Researcher: The target is a bacterial 5'-deoxynucleotidase, possibly just one domain of it: MIPLETLVEILGLKAVDRAGWVRVGVPGPESVAAHSWGVGWLALALAPPTLNRERLLTYAVLHDLAEVRVGDITPADGISKAEKHLGELRALSELLAERPDLLALATAYEAQGDEEARFVRQLDRLDMALQALAYHRAGHAGMAEFVASAEAVMTDPGLSTLLRKIREAVGR
The starting design is a 66-residue minibinder: GISLEEFERILQQFTIPQIVEILIELFEEAEESGDSEVQEYINVAVKVLEERAEKEGGDDSDDKDQ

Here is the predicted structure of the unmutated complex.
């Protein structure tokens, strides 16, 4: 059983701001938890039926959990990918000590070794681009870079089609 | 280097926290080298981790002699 204090700590993810939105000056930006919900919703809406739904949703819920301790680390922070992985896995090992099955799934996501993990990583980028479009329509500047960042790594044809529509709507 | 099958057997001797530490080192090696072969070892280690965690964390059956 996960201790009460650990359950409370993990739900603090609801209060962790997405660092990218903070950096560009969006007031009251979405939390990391809100983003994780969005990734789960996109998995339900967009994943091909050949992918395991339970695994997709589990990955979406878990993928940023470590940020409750380490924060939302961005490329602008100057931390290597390896340093980010180390800090995240250490945090997860402590937070999920009583749930080795969840620790294993969170680690499997980080390894990117199965189709579900790779698809959720694509959805992670799409969620960011959709949020950028919403902020752009609300009048916030500086959103094109987030769409471009997502386009740079998107490989799924259907998701690429959506991203192109997002880029056209952002207009740069 | 050891075979993936031999690596898998060796990992069975480790605790879950130890397998996580091995995975951290493998992630670092993969990033530094860019060697796709390292990804195969990562996949095996994740497989072992998932199997061990399912056995230890989610087994409600009482199959031990009492």
């Amino acid at each position: 059983m996960i201790p009460l204090e650990t359950l409370v700590e993990i739900l603090g993810l609801k209060a962790v701001d997405r660092a990218g939105w903070v950096r560009v000056g969006v007031p009251g930006p979405e939390s990391v938890a809100a983003h994780s919900w969005g990734v789960g919703w996109l998995a339900l809406a967009l994943a091909p039926p050949t992918l395991n739904r339970e695994r997709l949703l589990t990955y979406a819920v878990l993928h940023d959990l470590a940020e409750v301790r380490v924060g939302d680390i961005t490329p602008a922070d100057g931390i290597s990918k390896a340093e980010k992985h180390l800090g995240e896995l250490r945090a997860l090992s402590e937070l999920l000590a009583e749930r080795p099955d969840l620790l294993a799934l969170a680690t499997a996501y980080e390894a990117q070794g199965d189709e579900e993990a790779r698809f959720v990583r694509q959805l992670d980028r799409l969620d960011m681009a959709l949020q950028a479009l919403a902020y752009h329509r609300a009048g916030h500047a500086g959103m094109a870079e987030f769409v471009a960042s997502a386009e740079a790594v998107m490989t799924d044809p259907g998701l690429s089609t959506l991203l192109r529509k997002i880029r056209e709507a952002v207009g740069r | 280097g050891i075979s993936l099958e031999e690596f898998e057997r060796i990992l069975q001797q480790f605790t879950i926290p130890q397998i996580v530490e091995i995975l951290i080192e493998l992630f670092e090696e993969a990033e530094e080298s860019g060697d796709s072969e390292v990804q195969e070892y990562i996949n095996v280690a994740v497989k072992v981790l998932e199997e061990r965690a399912e056995k230890e964390g989610g087994d409600d059956s009482d199959d031990k002699d009492q």
What site are we considering?

Modeller: A mostly helical surface with adjoining loops. All structures and outcomes here are computed predictions, not measurements. The starting binder has no reliable placement on the target. Each variant is compared with the parent, the best design so far.

Researcher: Could L23R weaken the interaction with the target?

Modeller: Yes, it is predicted to, so the parent stays. A charge replaces a hydrophobic side chain in binder helix 2, but neither version docks reliably, so contacts cannot explain the loss.

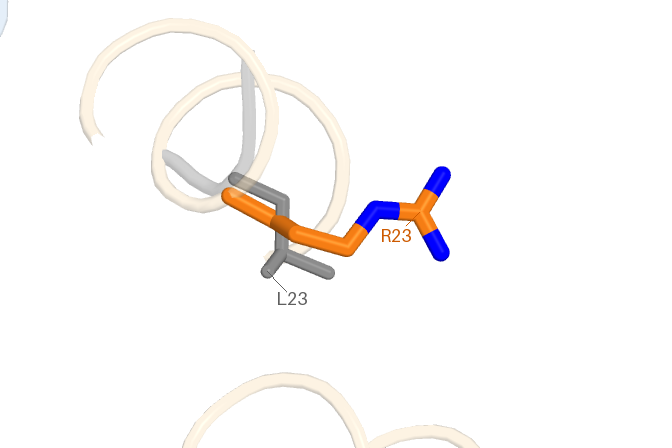
L23R, with the old binder overlaid on the new pose, the old side chain gray and the new orange; target residues, blue in close-ups, are too distant to appear. In every panel, a dashed line is a polar contact in that particular model; a bond that most other predictions lack is treated as absent in the text.

Researcher: How does V46A, in binder helix 3, alter the interaction?

Modeller: The modelled interaction is essentially unaltered. Trimming the valine leaves the placement uncertain, and Val46 stays.

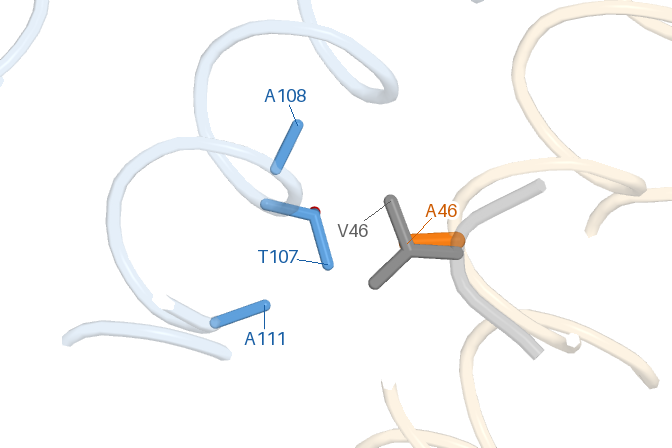
V46A with target Thr107, Ala108 and Ala111.

Researcher: Tighter or looser binding after E31D and Q39K?

Modeller: Neither, really, in the prediction. Shortening an acid in helix 2 and adding a positive charge in helix 3 leave the binder without a clear pose. Neither is kept.

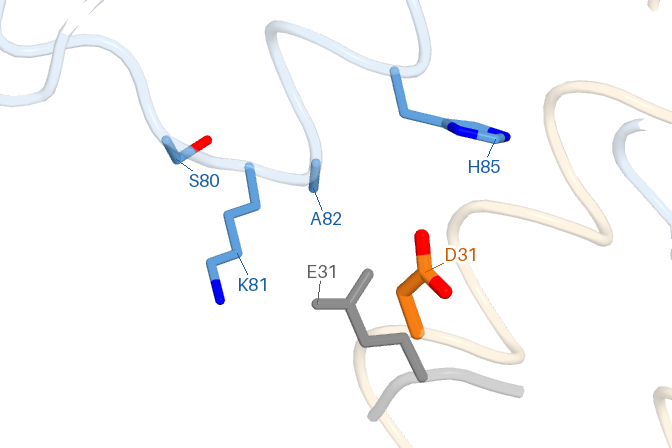
E31D with target Ser80, Lys81, Ala82 and His85.

Researcher: Could L49F weaken the interaction?

Modeller: Unlikely; it is predicted to strengthen it. The binder now adopts a defined pose, with Phe49 of helix 3 against target Leu103 and Ala104. The larger ring plausibly covers this nonpolar patch. This becomes the parent.

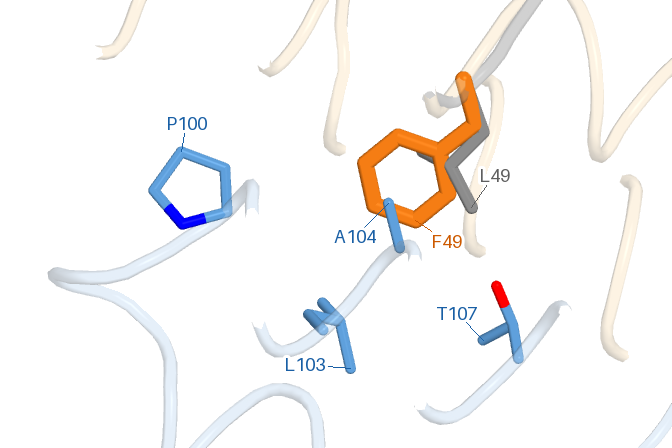
L49F with target Pro100, Leu103, Ala104 and Thr107.

Researcher: What do E28L and N43S do to the interaction?

Modeller: It is greatly diminished in the model, so both are dropped. Binder Glu28 only grazes target Ala82, and binder Asn43 target Gly113, yet the variant loses its defined pose. Such light contacts hardly explain that, and neither substitution can be singled out.

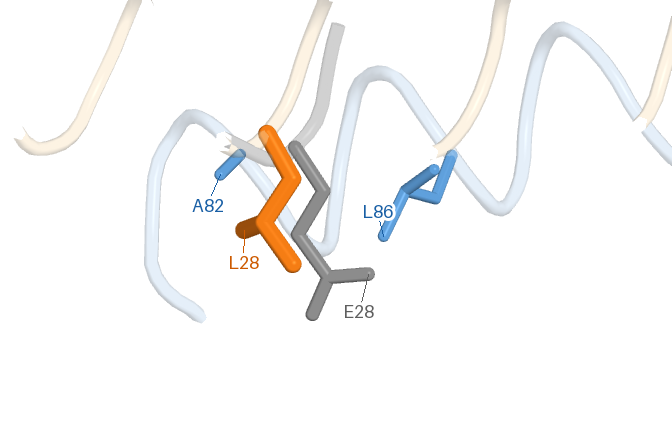
E28L with target Ala82 and Leu86.

Researcher: Tighter or looser after E50I?

Modeller: Much looser, as predicted, and the parent stands. Glu50 in binder helix 3 forms a salt bridge with target Arg55 and rests against Ala104. With isoleucine the pose becomes uncertain, suggesting that this parent relies on the charge pair.

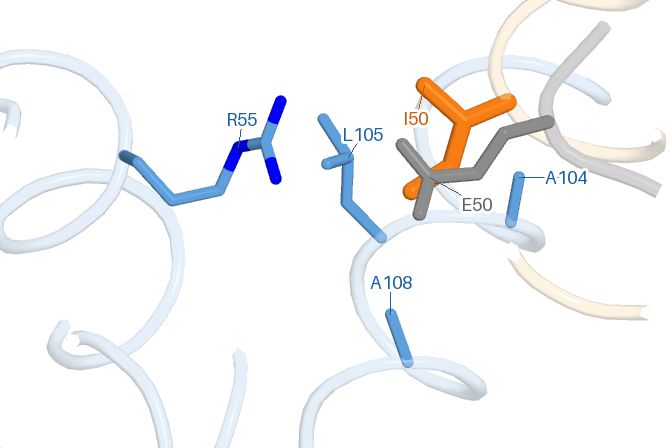
E50I with target Arg55, Ala104, Leu105 and Ala108.

Researcher: Could I16V weaken binding?

Modeller: Yes, weaker binding is expected, so it is set aside. Ile16 in binder helix 2 lies against target Pro100. Valine is one carbon smaller and gives no dependable pose, perhaps because this parent needs that reach.

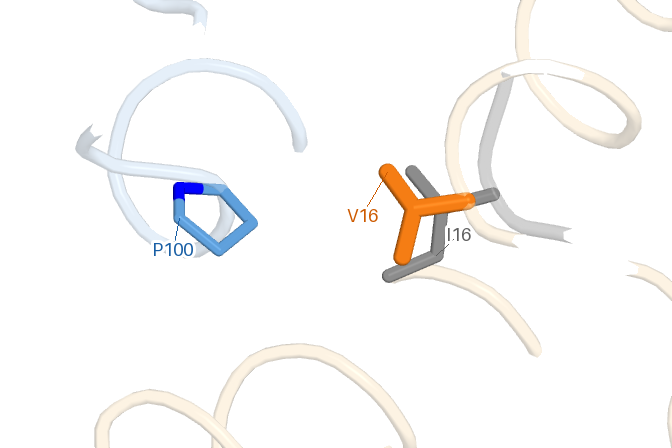
I16V with target Pro100.

Researcher: How does I16V together with E28I alter the interaction?

Modeller: The predicted interaction is enhanced, and both enter the parent. Binder Ile28 in helix 2 packs against target Ala82, which glutamate only brushes. Meanwhile, binder Val16 has no lasting contact, and binder Ile24 loses target Arg90. Since I16V alone does worse, E28I appears responsible, possibly through nonpolar packing. The earlier leucine at 28 comes with N43S, so it is no clean comparison.

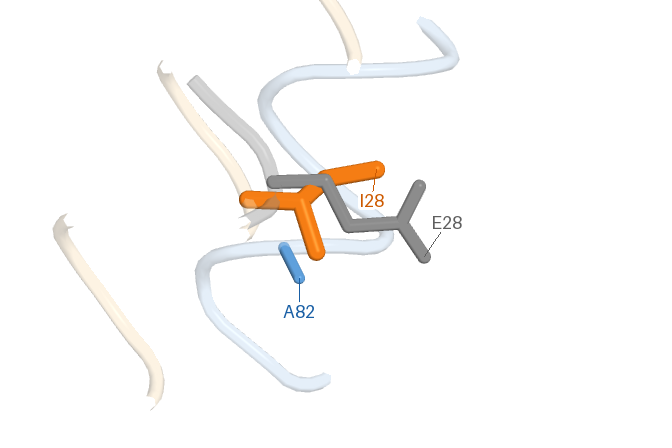
E28I with target Ala82.

Researcher: Tighter or looser after F49L and E50I?

Modeller: Tighter, the model predicts, and both are carried forward. Binder Leu49 meets target Ala104 and Thr107, in place of Leu103 and Ala104. Binder Ile50 trades the salt bridge for packing against target Arg55, Ala108 and Asp114. Elsewhere, binder Val16 gains target Pro100, Leu103 and Ala104. Binder Phe27 and Ile28 lose target Glu110 and Ala82 respectively, and binder Gln39 loses its hydrogen bond to the target Ala111 backbone.

E50I alone does badly in an earlier parent, so context evidently matters. Perhaps the smaller neighbour lets the helices settle differently, but binder positions 16 and 28 also differ between those cases.

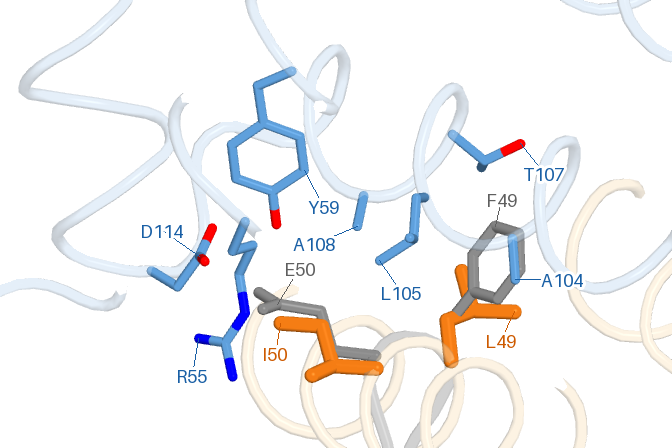
E50I and F49L, with the old binder overlaid on the new pose, near target Arg55, Ala104, Thr107, Ala108 and Asp114.

Researcher: Could G57F weaken the interaction?

Modeller: Unlikely; it is expected to stay similar. Gly57 in binder helix 3 skims target Asp101, and phenylalanine makes fuller contact. A nonpolar ring probably gains little beside a carboxylate. Gly57 stays.

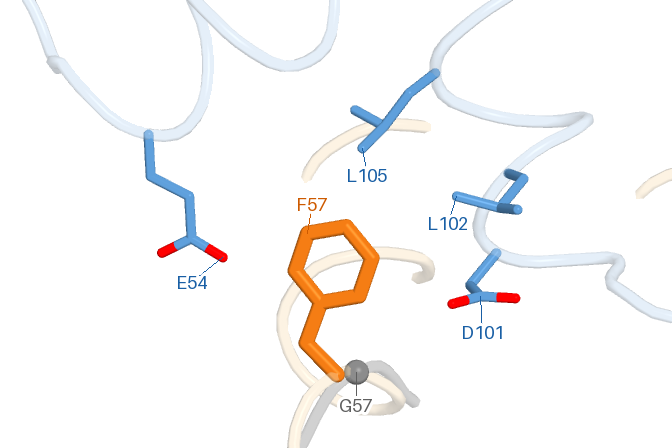
G57F with target Glu54, Asp101, Leu102 and Leu105.

Researcher: How does K64Y change the interaction?

Modeller: It is diminished in the prediction, so Lys64 remains. Neither residue at this binder loop position touches the target consistently, leaving the loss unexplained by contacts.

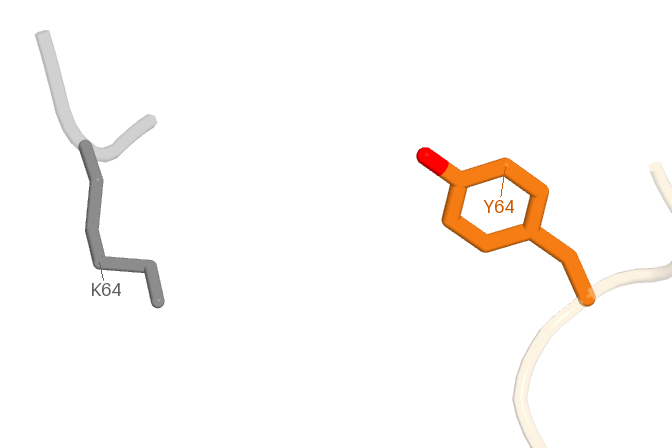
K64Y, with the old binder overlaid on the new pose and no target residue close enough to draw.

Researcher: Tighter or looser after K47R and D62G?

Modeller: About the same, as modelled, and neither is adopted. Binder position 47 in helix 3 and position 62 in a loop lack stable target contacts before and after, which fits that result.

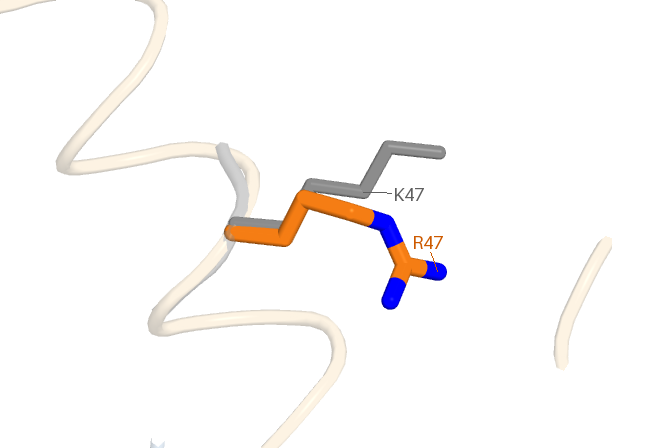
K47R, with no target residue near enough to show.

Researcher: Could Q39F weaken binding?

Modeller: Yes, a large loss is predicted, so the parent stays. Gln39 in binder helix 3 lightly touches target Ala111, while phenylalanine finds no steady partner. A bulky nonpolar ring may suit this edge poorly, though the lost contact seems too slight to explain the drop.

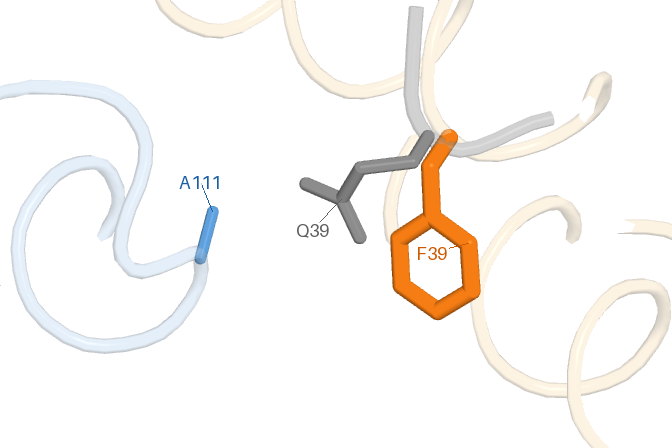
Q39F with target Ala111.

Researcher: How do L23R and I42V alter the interaction?

Modeller: The computed interaction is sharply diminished, and both are discarded. Binder Leu23 grazes target Thr107 and Ala111, whereas arginine presses against Ala111. Binder position 42 in helix 3 only brushes that alanine either way. Binder Phe27 exchanges target Leu89 and Ala111 for Ala82, binder Val16 loses target Leu103, and binder Val46 gains target Ala111. A long charged side chain may disturb this nonpolar packing, consistent with L23R alone, but I42V could contribute.

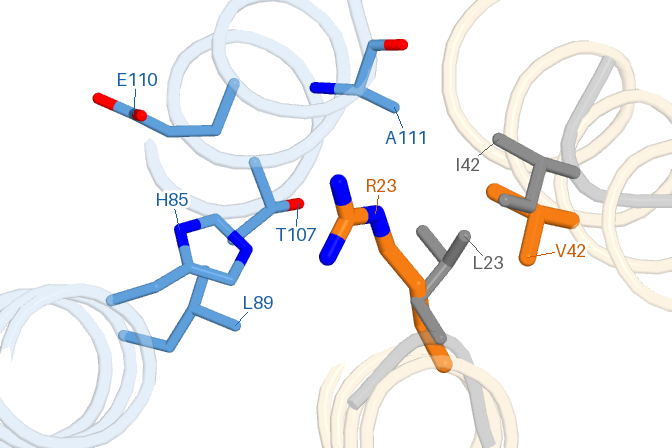
L23R and I42V with target His85, Leu89, Thr107, Glu110 and Ala111.

Researcher: Tighter or looser after I50D and G57R?

Modeller: Far looser in the prediction, so neither is kept. In the parent, Ile50 sits against target Arg55, Ala108 and Asp114, and Gly57 skims target Asp101. The variant cannot be placed reliably. Aspartate may sacrifice packing and repel target Asp114, but its effect cannot be separated from that of G57R.

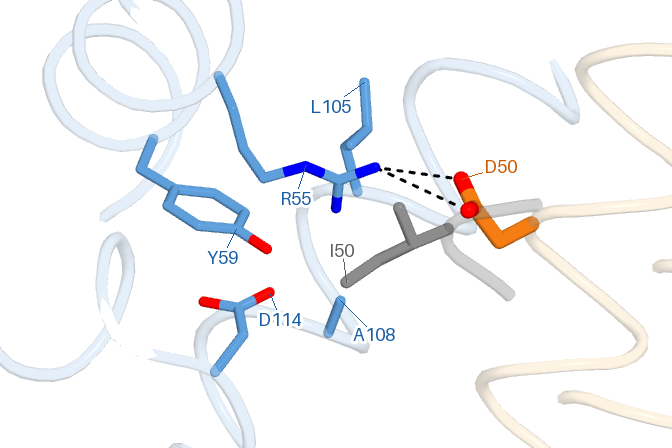
I50D with target Arg55, Tyr59, Leu105, Ala108 and Asp114.

Researcher: Could L23I and F27M weaken the interaction?

Modeller: Unlikely; stronger binding is predicted, and both are kept. In binder helix 2, Ile23 packs against target Thr107, which leucine only grazes. Binder Met27 retains phenylalanine's contacts with target His85 and Ala111 but not Leu89, and binder Asn43 gains target Gly113. Different branching and a flexible methionine may fit better, though neither substitution is tested alone.

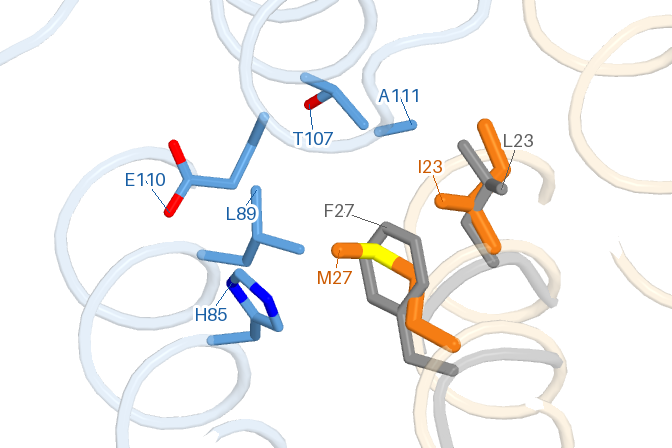
F27M and L23I with target His85, Leu89, Thr107, Glu110 and Ala111.

Researcher: Which design is best overall?

Modeller: That last variant, carrying I16V, L23I, F27M, E28I and E50I, with position 49 back to leucine. It is predicted to bind far better than the start, through a confidently modelled interface. Its sequence is: GISLEEFERILQQFTVPQIVEIIIELMIEAEESGDSEVQEYINVAVKVLIERAEKEGGDDSDDKDQ

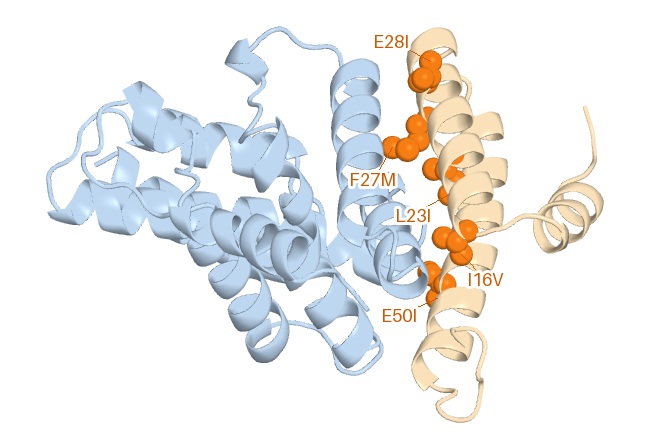
The whole final complex, with the target pale blue, the binder pale orange and side chains that differ from the start as orange spheres.

Researcher: What does this target want from a binder?

Modeller: The predictions favor two helices presenting mostly medium-sized nonpolar side chains. On helix 2, binder Val16, Val20 and Ile23 cover target Pro100, Leu103, Ala104 and Thr107, while binder Ile24 and Met27 cover target His85, Leu86, Leu89 and Ala111. On helix 3, binder Ile42, Val46, Leu49 and Ile50 follow target Ala111, Ala108 and Ala104, whose small side chains likely allow close approach. Binder Ala53 meets target Asp101 and Leu105.

Polar residues border this face. Binder Glu31 hydrogen-bonds to the target Ala82 backbone, binder Asn43 rests on target Gly113, and binder Glu54 forms a salt bridge with target Arg55.

In the binder, the predictions disfavor arginine at 23, phenylalanine at 39 and tyrosine at 64, as well as E28L with N43S and I50D with G57R. They favor Val16 and Ile50 only in combination with other substitutions, so each side chain is best judged together with the rest of the binding face.